Biochemist: The surface this antibody Fv covers is a patch of strands and loops, rich in arginines and aromatic rings, on bacterial small ribosomal subunit protein bS16.

The target reads: MAVKIRLARVGRRKAPYYRIVVADSRRARDGRFIEILGRYQPLQEEDNQLSVCEERALRWLGEGAIPSDTVRSIFRKLGIMRKFHEQRQSKKTAVTSPLAAVDGQGGA

The starting binder reads: VH: QVQLVQSGAEVKKPGSSVKVSCKASGDISDNLYISWVRQAPGQGLEWMGGILPSSGTANYAPKFQDTVTITADKSTNTVYMEMRSLRSEDTAVYYCASNYLGEFKSVTLDPWGQGTLVTVSS VL: QSALTQPASVSGSPGQSITISCTGTSSDFGGNTVVSWYQQHPGKAPKLMIFDDIFRPSGVSNRFSGSKSGNTASLTISGLQVEDEADYYCSSSDINVPTAVFGGGTKLTVL

Computed backbone of the complex, before any changes:
Amino acid sequence: MAVKIRLARVGRRKAPYYRIVVADSRRARDGRFIEILGRYQPLQEEDNQLSVCEERALRWLGEGAIPSDTVRSIFRKLGIMRKFHEQRQSKKTAVTSPLAAVDGQGGA
Amino acid sequence: QVQLVQSGAEVKKPGSSVKVSCKASGDISDNLYISWVRQAPGQGLEWMGGILPSSGTANYAPKFQDTVTITADKSTNTVYMEMRSLRSEDTAVYYCASNYLGEFKSVTLDPWGQGTLVTVSS
Amino acid sequence: QSALTQPASVSGSPGQSITISCTGTSSDFGGNTVVSWYQQHPGKAPKLMIFDDIFRPSGVSNRFSGSKSGNTASLTISGLQVEDEADYYCSSSDINVPTAVFGGGTKLTVL
Repeated sequence: MAVKIRLARVGRRKAPYYRIVVADSRRARDGRFIEILGRYQPLQEEDNQLSVCEERALRWLGEGAIPSDTVRSIFRKLGIMRKFHEQRQSKKTAVTSPLAAVDGQGGA
Repeated sequence: QVQLVQSGAEVKKPGSSVKVSCKASGDISDNLYISWVRQAPGQGLEWMGGILPSSGTANYAPKFQDTVTITADKSTNTVYMEMRSLRSEDTAVYYCASNYLGEFKSVTLDPWGQGTLVTVSS
Repeated sequence: QSALTQPASVSGSPGQSITISCTGTSSDFGGNTVVSWYQQHPGKAPKLMIFDDIFRPSGVSNRFSGSKSGNTASLTISGLQVEDEADYYCSSSDINVPTAVFGGGTKLTVL
């Protein structure tokens, strides 16, 4: 689907400030944003720089939303891409295990 | 930096109207949005409406839509809030405050004007 | 279209941490909303303390922090000081619409 996760600028040029948003890539930048997943101020100190809702980011990634290169880099730094990969592997394992005589079949 | 300076205090009778001004100076751009916020004595803040002076497009909270008119004079960088059919409950401090619009339309107010006290009494 | 809900008052002693809550409906706090916090001392204009749920403007002490989860936003003030005594307002705004809604305000008393 044409759903993307990208940065969208909020602040002025000299004080860059972005929201990490889910948007339909088929719409121009004047289209409605679907959801905010996070905030990013690249020039600020670490304690005032970045926040991402991991749960909602993982949900959108699982539904096939495509992060931009910059968002992917941010998600990788935060461990979100690793956790997304682990969840996909866990899901594959769960599908193959429930019918065996194994008590603790892979979780979903 | 933007600076917002408002007109002085007003004393009005019930049934009359008032027009408060808010002059912007400093870092003015075409995406500067000016809001009006009301605060009755001892009460909280109420967002009344706002205007994008570059387009003249105004937005109102439903409560104020029939009694308030927000206009702008881009040549003087001044925004006006006019309230008609004043009642005693309209006694309040009226603030202008600003933010910039870009890809987003959200309102996050910084800076604020100094406030204008409007007193409505007989 | 109702105001956001805040406690009428909170109090704390110097050096303590306190938290002020701000609760709305799902329509007030949808996935496209951002929350701001404002401090107001008596007779003064409000001052922006937190924007975009969590960020501080330049010049605001890192003792002030914001958070948002579900339909509740919170302002936390650590290391409480006498000058923090003021009224505090939350505000929500949809990133698609140039409007805002304020909470009812919270009076913070420092004892």

Structural biologist: All structures and binding effects here are computed, not measured. Numbering is sequential along each chain, with H: and L: marking the binder's heavy and light chains. Target residues have no prefix.

Biochemist: Consider H:Phe104 to Gln with L:Asn96 to Tyr. Does predicted binding rise, fall or hold?

Structural biologist: It rises, and this becomes the working design. In CDR-H3, H:Gln104 gives up the ring's packing on Ala8, Val10 and Val21 but hydrogen-bonds to Arg19. In CDR-L3, L:Tyr96 keeps the hydrogen bond to Phe33's backbone and extends its packing from Arg32 to Gly31. Either swap could be responsible.

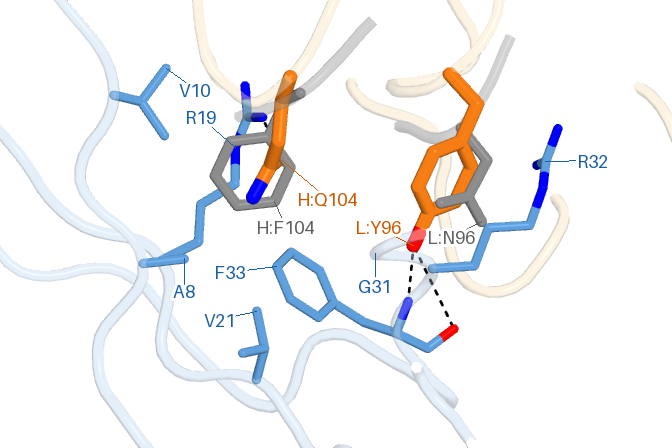
H:Phe104 to Gln and L:Asn96 to Tyr near Arg19, Arg32 and Phe33, with old side chains gray, new ones orange and target residues blue. Each close-up shows one of several predicted models, with close polar atoms joined by dashes; some don't hold up in repeat predictions, and the text doesn't count them.

Biochemist: Are H:Ser106 to Asp and L:Tyr96 to Gly tolerated together?

Structural biologist: No, predicted affinity is lost. H:Asp106 turns a hydrogen bond with Arg19 into a salt bridge, but L:Gly96 makes no lasting contact and the pose shifts. Losing the ring may outweigh the new charge pair.

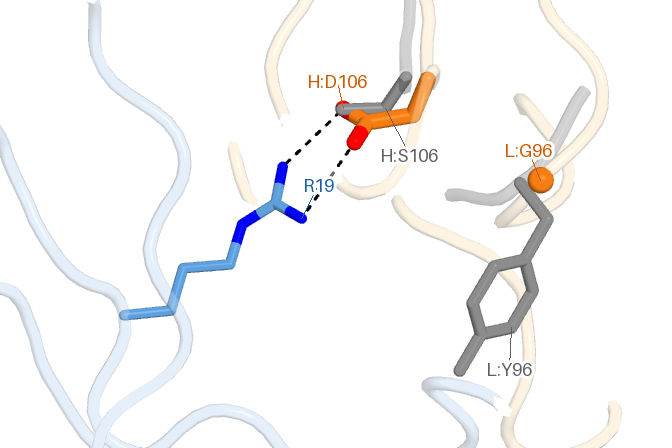
L:Tyr96 to Gly and H:Ser106 to Asp with Arg19, the old binder overlaid on the new pose.

Biochemist: Would a design with L:Phe55 to Leu, L:Arg56 to Asn and L:Tyr96 to Gln bind better or worse?

Structural biologist: Far worse, by prediction, with no reliable pose. In the working design's CDR-L2, L:Phe55 nestles among Tyr17, Arg39, Tyr40, Gln41, Asn48 and Gln49, while L:Arg56 forms a salt bridge with Asp47. Removing both rings and that charge at once leaves the blame unassigned.

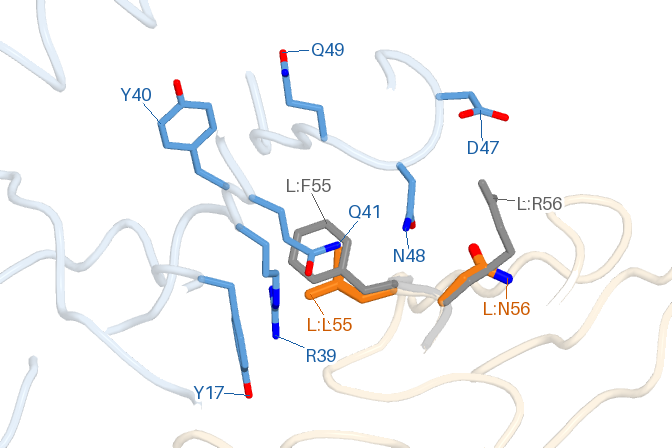
L:Phe55 to Leu and L:Arg56 to Asn overlaid on the earlier pose, near Tyr17, Gln41 and Asp47.

Biochemist: Do L:Phe51 to Val and L:Arg56 to Lys reduce affinity?

Structural biologist: Yes, sharply in the prediction. Framework residue L:Phe51 lies against Tyr17, whereas valine meets Arg39 instead. L:Lys56 keeps the charge but loses the Asp47 bridge and only grazes Asn48, so arginine's reach and shape may matter.

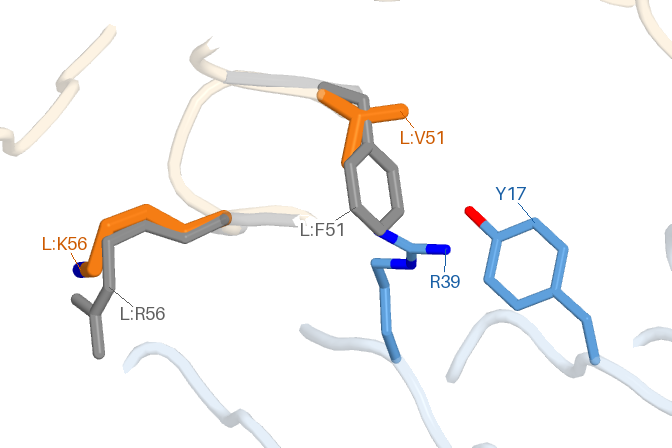
L:Arg56 to Lys and L:Phe51 to Val with Tyr17 and Arg39, the old binder overlaid on the new pose.

Biochemist: Consider L:Asp53 to Tyr. What happens to binding?

Structural biologist: It is predicted to stay about level, so the working design stands. The Arg39 salt bridge goes, and the tyrosine hardly reaches that residue. However, L:Lys68 no longer sits near Arg39, and easing that repulsion may compensate.

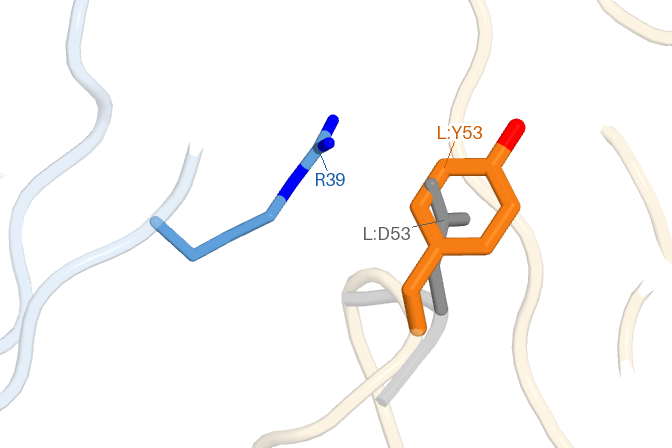
L:Asp53 to Tyr beside Arg39.

Biochemist: Can the binder tolerate L:Asp52 to Asn, L:Phe55 to Met and L:Arg56 to Gln?

Structural biologist: No, predicted affinity falls steeply, and the binder cannot be placed with confidence. L:Asp52 normally bridges Arg19 and Arg39, which a neutral amide cannot do electrostatically. The neighboring ring and positive charge vanish too, so the causes are mixed.

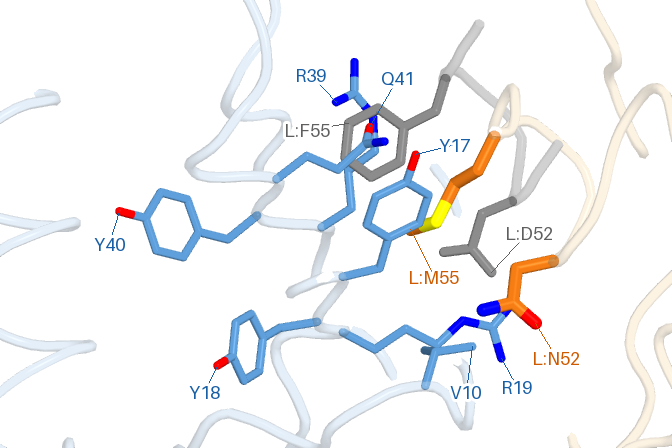
L:Phe55 to Met and L:Asp52 to Asn near Tyr17, Arg19 and Arg39.

Biochemist: Suppose I order L:Asp52 to Gln alone. Better or worse than the working design?

Structural biologist: Much worse, as modelled. Glutamine hydrogen-bonds to Arg19 and touches Val10, but loses the salt bridges, the Tyr17 packing and the backbone hydrogen bond with Arg39. This spot seems to need a short, negatively charged side chain.

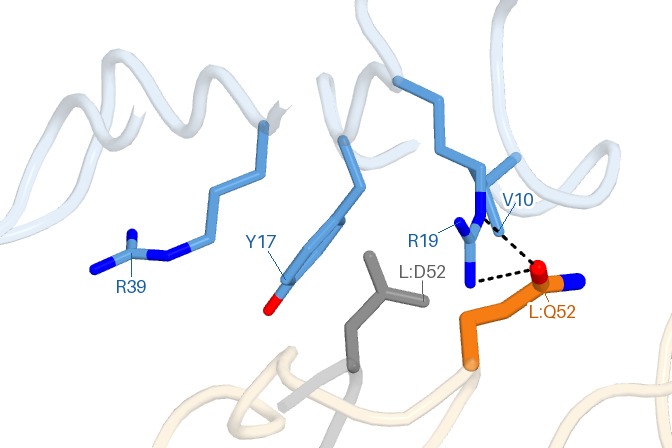
L:Asp52 to Gln among Val10, Tyr17, Arg19 and Arg39.

Biochemist: Does combining L:Asn32 to Thr, L:Asp52 to Asn and L:Phe55 to Leu reduce affinity?

Structural biologist: Yes, the predicted loss is large, and no convincing pose emerges. L:Asn32, in CDR-L1, only brushes the stretch from Phe33 to Ile36, so I suspect the missing CDR-L2 carboxylate and ring.

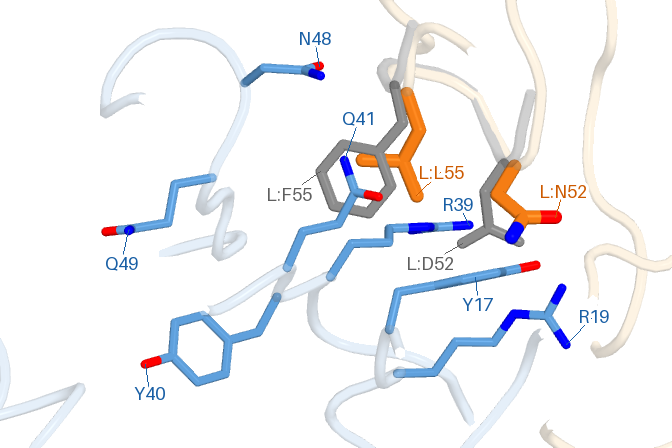
L:Phe55 to Leu and L:Asp52 to Asn overlaid on the earlier pose, near Tyr17, Arg19 and Arg39.

Biochemist: Consider L:Phe51 to Tyr. Does it raise, lower or preserve binding?

Structural biologist: It raises predicted binding greatly and joins the working design. The ring stays on Tyr17, and the added hydroxyl plausibly supplies the new hydrogen bond to Gln41. Elsewhere, L:Gly31 regains a backbone hydrogen bond with Ile36 and L:Ile54 meets Leu50, while H:Glu103 releases Arg6 and H:Gln104 leaves Arg19. The gain may reflect that wider resettling.

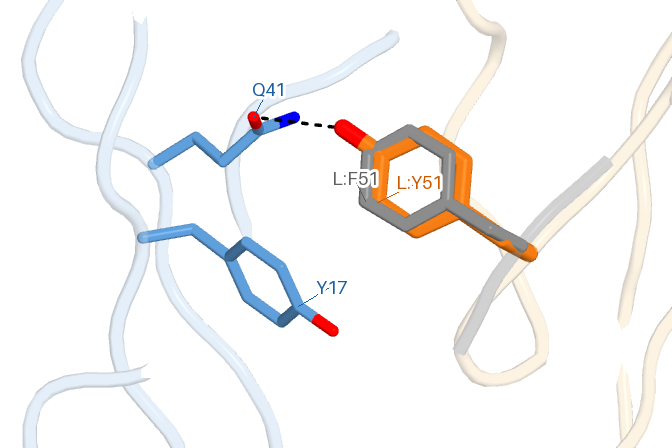
L:Phe51 to Tyr beside Tyr17 and Gln41.

Biochemist: Is returning H:Gln104 to Phe tolerated?

Structural biologist: Yes, with predicted affinity about unchanged, so glutamine stays. Both residues bond to Gly11 backbone to backbone, which may explain why the side chain matters little here.

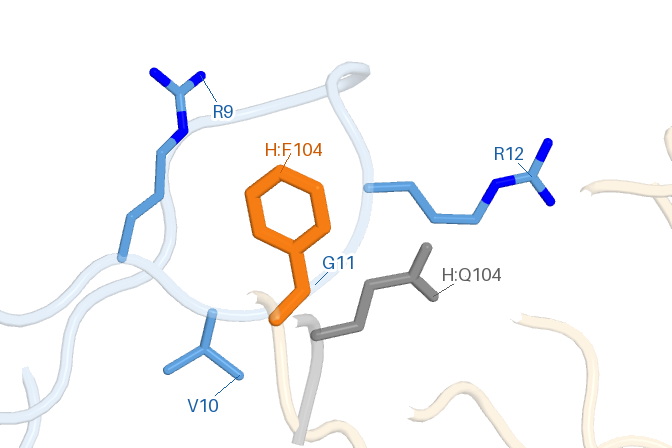
H:Gln104 to Phe near Val10, Gly11 and Arg12.

Biochemist: Would H:Lys105 to Leu, L:Asn32 to Lys and L:Tyr96 to Leu bind better or worse?

Structural biologist: Far worse, according to the prediction. H:Leu105 loses the backbone hydrogen bond with Arg19, and L:Leu96 scarcely reaches Phe33. L:Lys32 keeps its hydrogen bond to Phe33's backbone and adds packing on Ile34, but brings positive charge to a basic surface. Any of them could contribute.

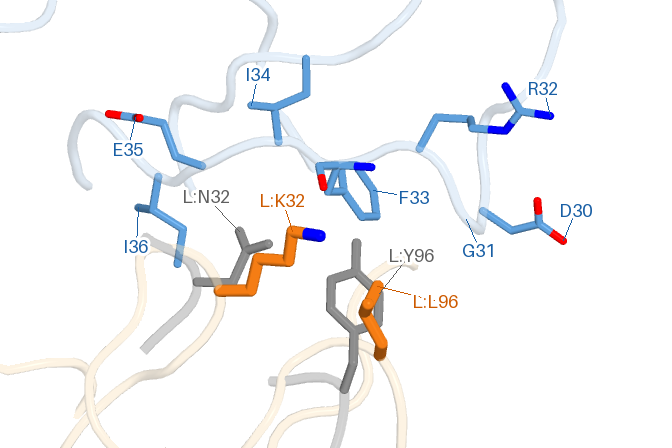
L:Asn32 to Lys and L:Tyr96 to Leu near Arg32, Phe33 and Ile34.

Biochemist: With L:Tyr51 now present, does L:Asp53 to Tyr reduce affinity?

Structural biologist: Yes, predicted binding drops heavily, with no trustworthy pose. The aspartate's packing and salt bridge with Arg39 are removed, yet this swap is neutral alongside L:Phe51. Its effect evidently depends on its neighbors, though the contacts don't show why.

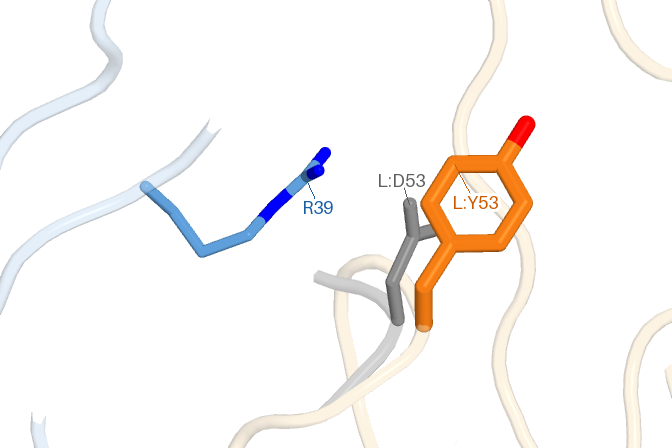
L:Asp53 to Tyr overlaid on the earlier pose, beside Arg39.

Biochemist: Consider H:Ser106 to Tyr with L:Asp52 to Ser. Which way does binding go?

Structural biologist: Far down in the prediction, and the pose is uncertain. H:Ser106 only skims Val10, whereas L:Asp52 hydrogen-bonds to Tyr17 and pairs with Arg19 and Arg39. Losing that charge is the likelier cause, though the bulky tyrosine may add to it.

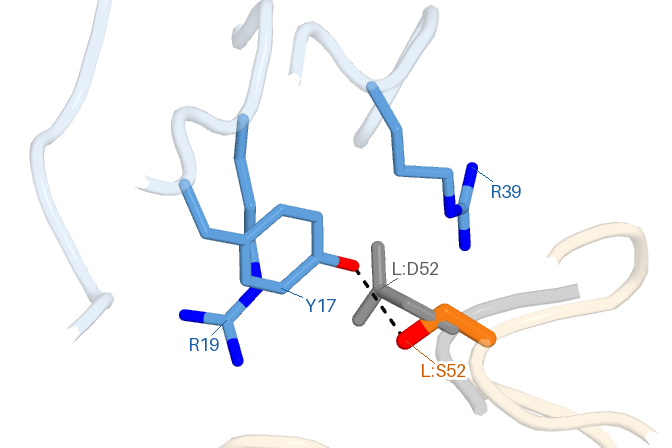
L:Asp52 to Ser among Tyr17, Arg19 and Arg39.

Biochemist: Is L:Tyr96 to Gly tolerated by itself?

Structural biologist: No, much of the predicted affinity is lost. The packing on Arg32 and Phe33 disappears, along with the hydrogen bond to Phe33's backbone, and the binder takes a different pose. A side chain here seems to anchor CDR-L3.

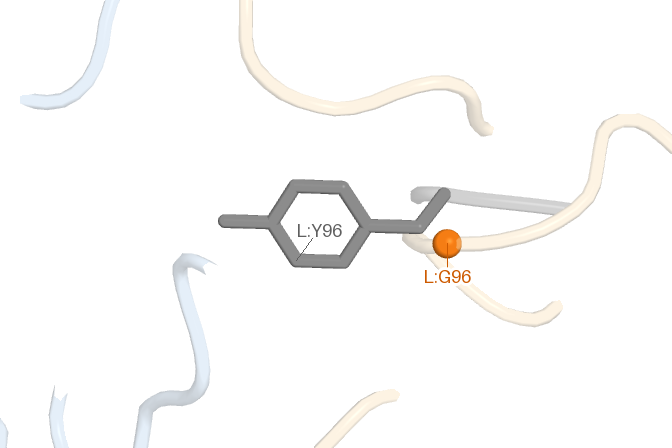
L:Tyr96 to Gly, with the old binder overlaid on the new pose.

Biochemist: Should I expect better or worse from H:Gln104 to Phe, L:Phe55 to Ile and L:Tyr96 to Asn?

Structural biologist: Expect far worse. H:Phe104 recovers its packing around Val10 and Val21, and L:Asn96 preserves the contacts with Arg32 and Phe33. But L:Ile55 holds only Tyr17 and Gln41, and L:Tyr51 loses its hydrogen bond. A branched side chain probably cannot fill the space of L:Phe55, though that swap isn't isolated.

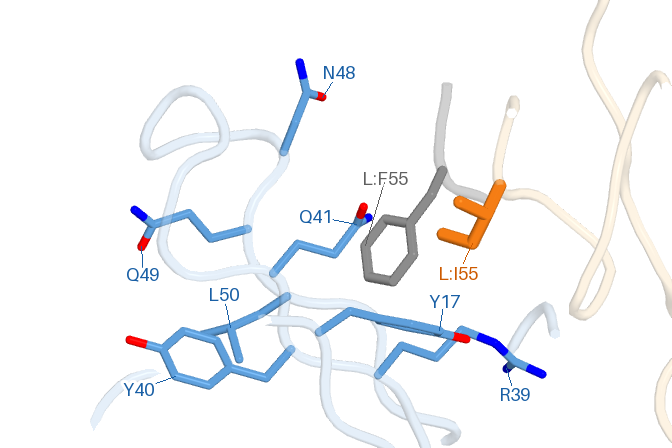
L:Phe55 to Ile among Tyr17, Arg39, Tyr40, Gln41, Asn48 and Gln49.

Biochemist: Do H:Ser106 to Asp, L:Tyr51 to Phe and L:Asp53 to Tyr together reduce affinity?

Structural biologist: No, they raise predicted affinity, and this becomes the working design. H:Asp106 packs on Val10 and forms a salt bridge with Arg13. L:Phe51 gives up the Gln41 hydrogen bond but contacts Arg13 as well as Tyr17, and L:Tyr53 rests on Arg39. Only H:Asp106 separates this from the earlier, neutral L:Tyr53 design, so the acid appears to drive the gain in this setting.

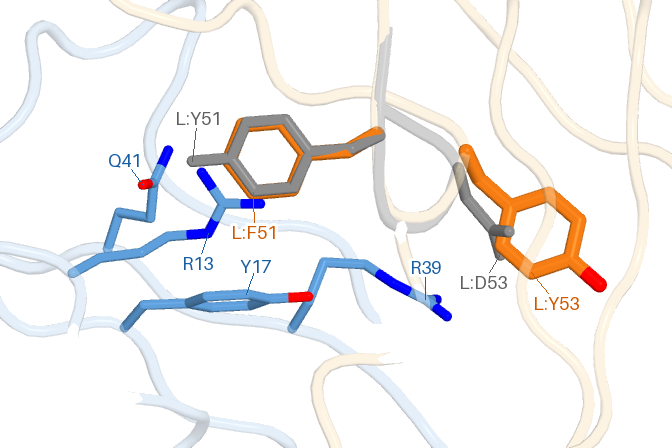
L:Tyr51 to Phe and L:Asp53 to Tyr near Arg13, Tyr17, Arg39 and Gln41.

Biochemist: Which design comes out best overall?

Structural biologist: That one. It differs from the start by H:Phe104 to Gln, H:Ser106 to Asp, L:Asp53 to Tyr and L:Asn96 to Tyr, and is predicted to bind far better, with a confidently modelled interface.

Its sequence is: VH: QVQLVQSGAEVKKPGSSVKVSCKASGDISDNLYISWVRQAPGQGLEWMGGILPSSGTANYAPKFQDTVTITADKSTNTVYMEMRSLRSEDTAVYYCASNYLGEQKDVTLDPWGQGTLVTVSS VL: QSALTQPASVSGSPGQSITISCTGTSSDFGGNTVVSWYQQHPGKAPKLMIFDYIFRPSGVSNRFSGSKSGNTASLTISGLQVEDEADYYCSSSDIYVPTAVFGGGTKLTVL

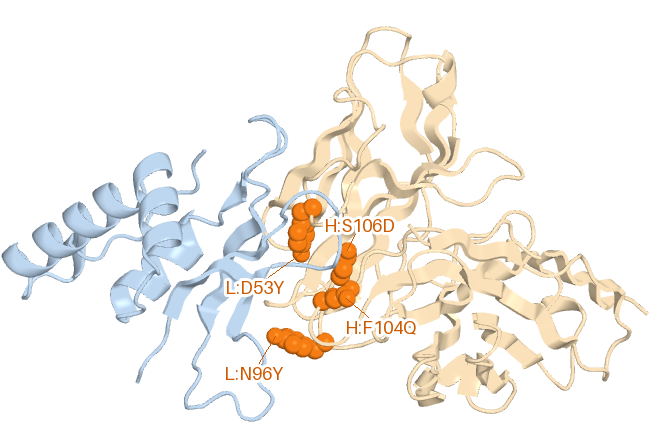
The final complex, with the target pale blue, the binder pale orange and side chains that differ from the start as orange spheres.

Biochemist: So what does this target want from a binder?

Structural biologist: The predictions favor acids facing its arginines and rings lying across its surface. CDR-L2 carries much of the interface, with L:Asp52 at Arg39 and Tyr17, L:Phe55 between Tyr17 and Gln49, and L:Arg56 at Asp47, although the latter two are only ever changed alongside other swaps. They also favor L:Tyr96 against Arg32 and Phe33, and an aromatic at L:51. H:104 accepts glutamine or phenylalanine.

Some preferences are conditional: L:Tyr51 helps with L:Asp53, while L:Tyr53 does best with L:Phe51 and H:Asp106 reaching Arg13. The predictions argue against neutralizing L:Asp52, replacing L:Phe55 with an aliphatic residue, cutting L:Tyr96 down to glycine, or pairing tyrosines at L:51 and L:53.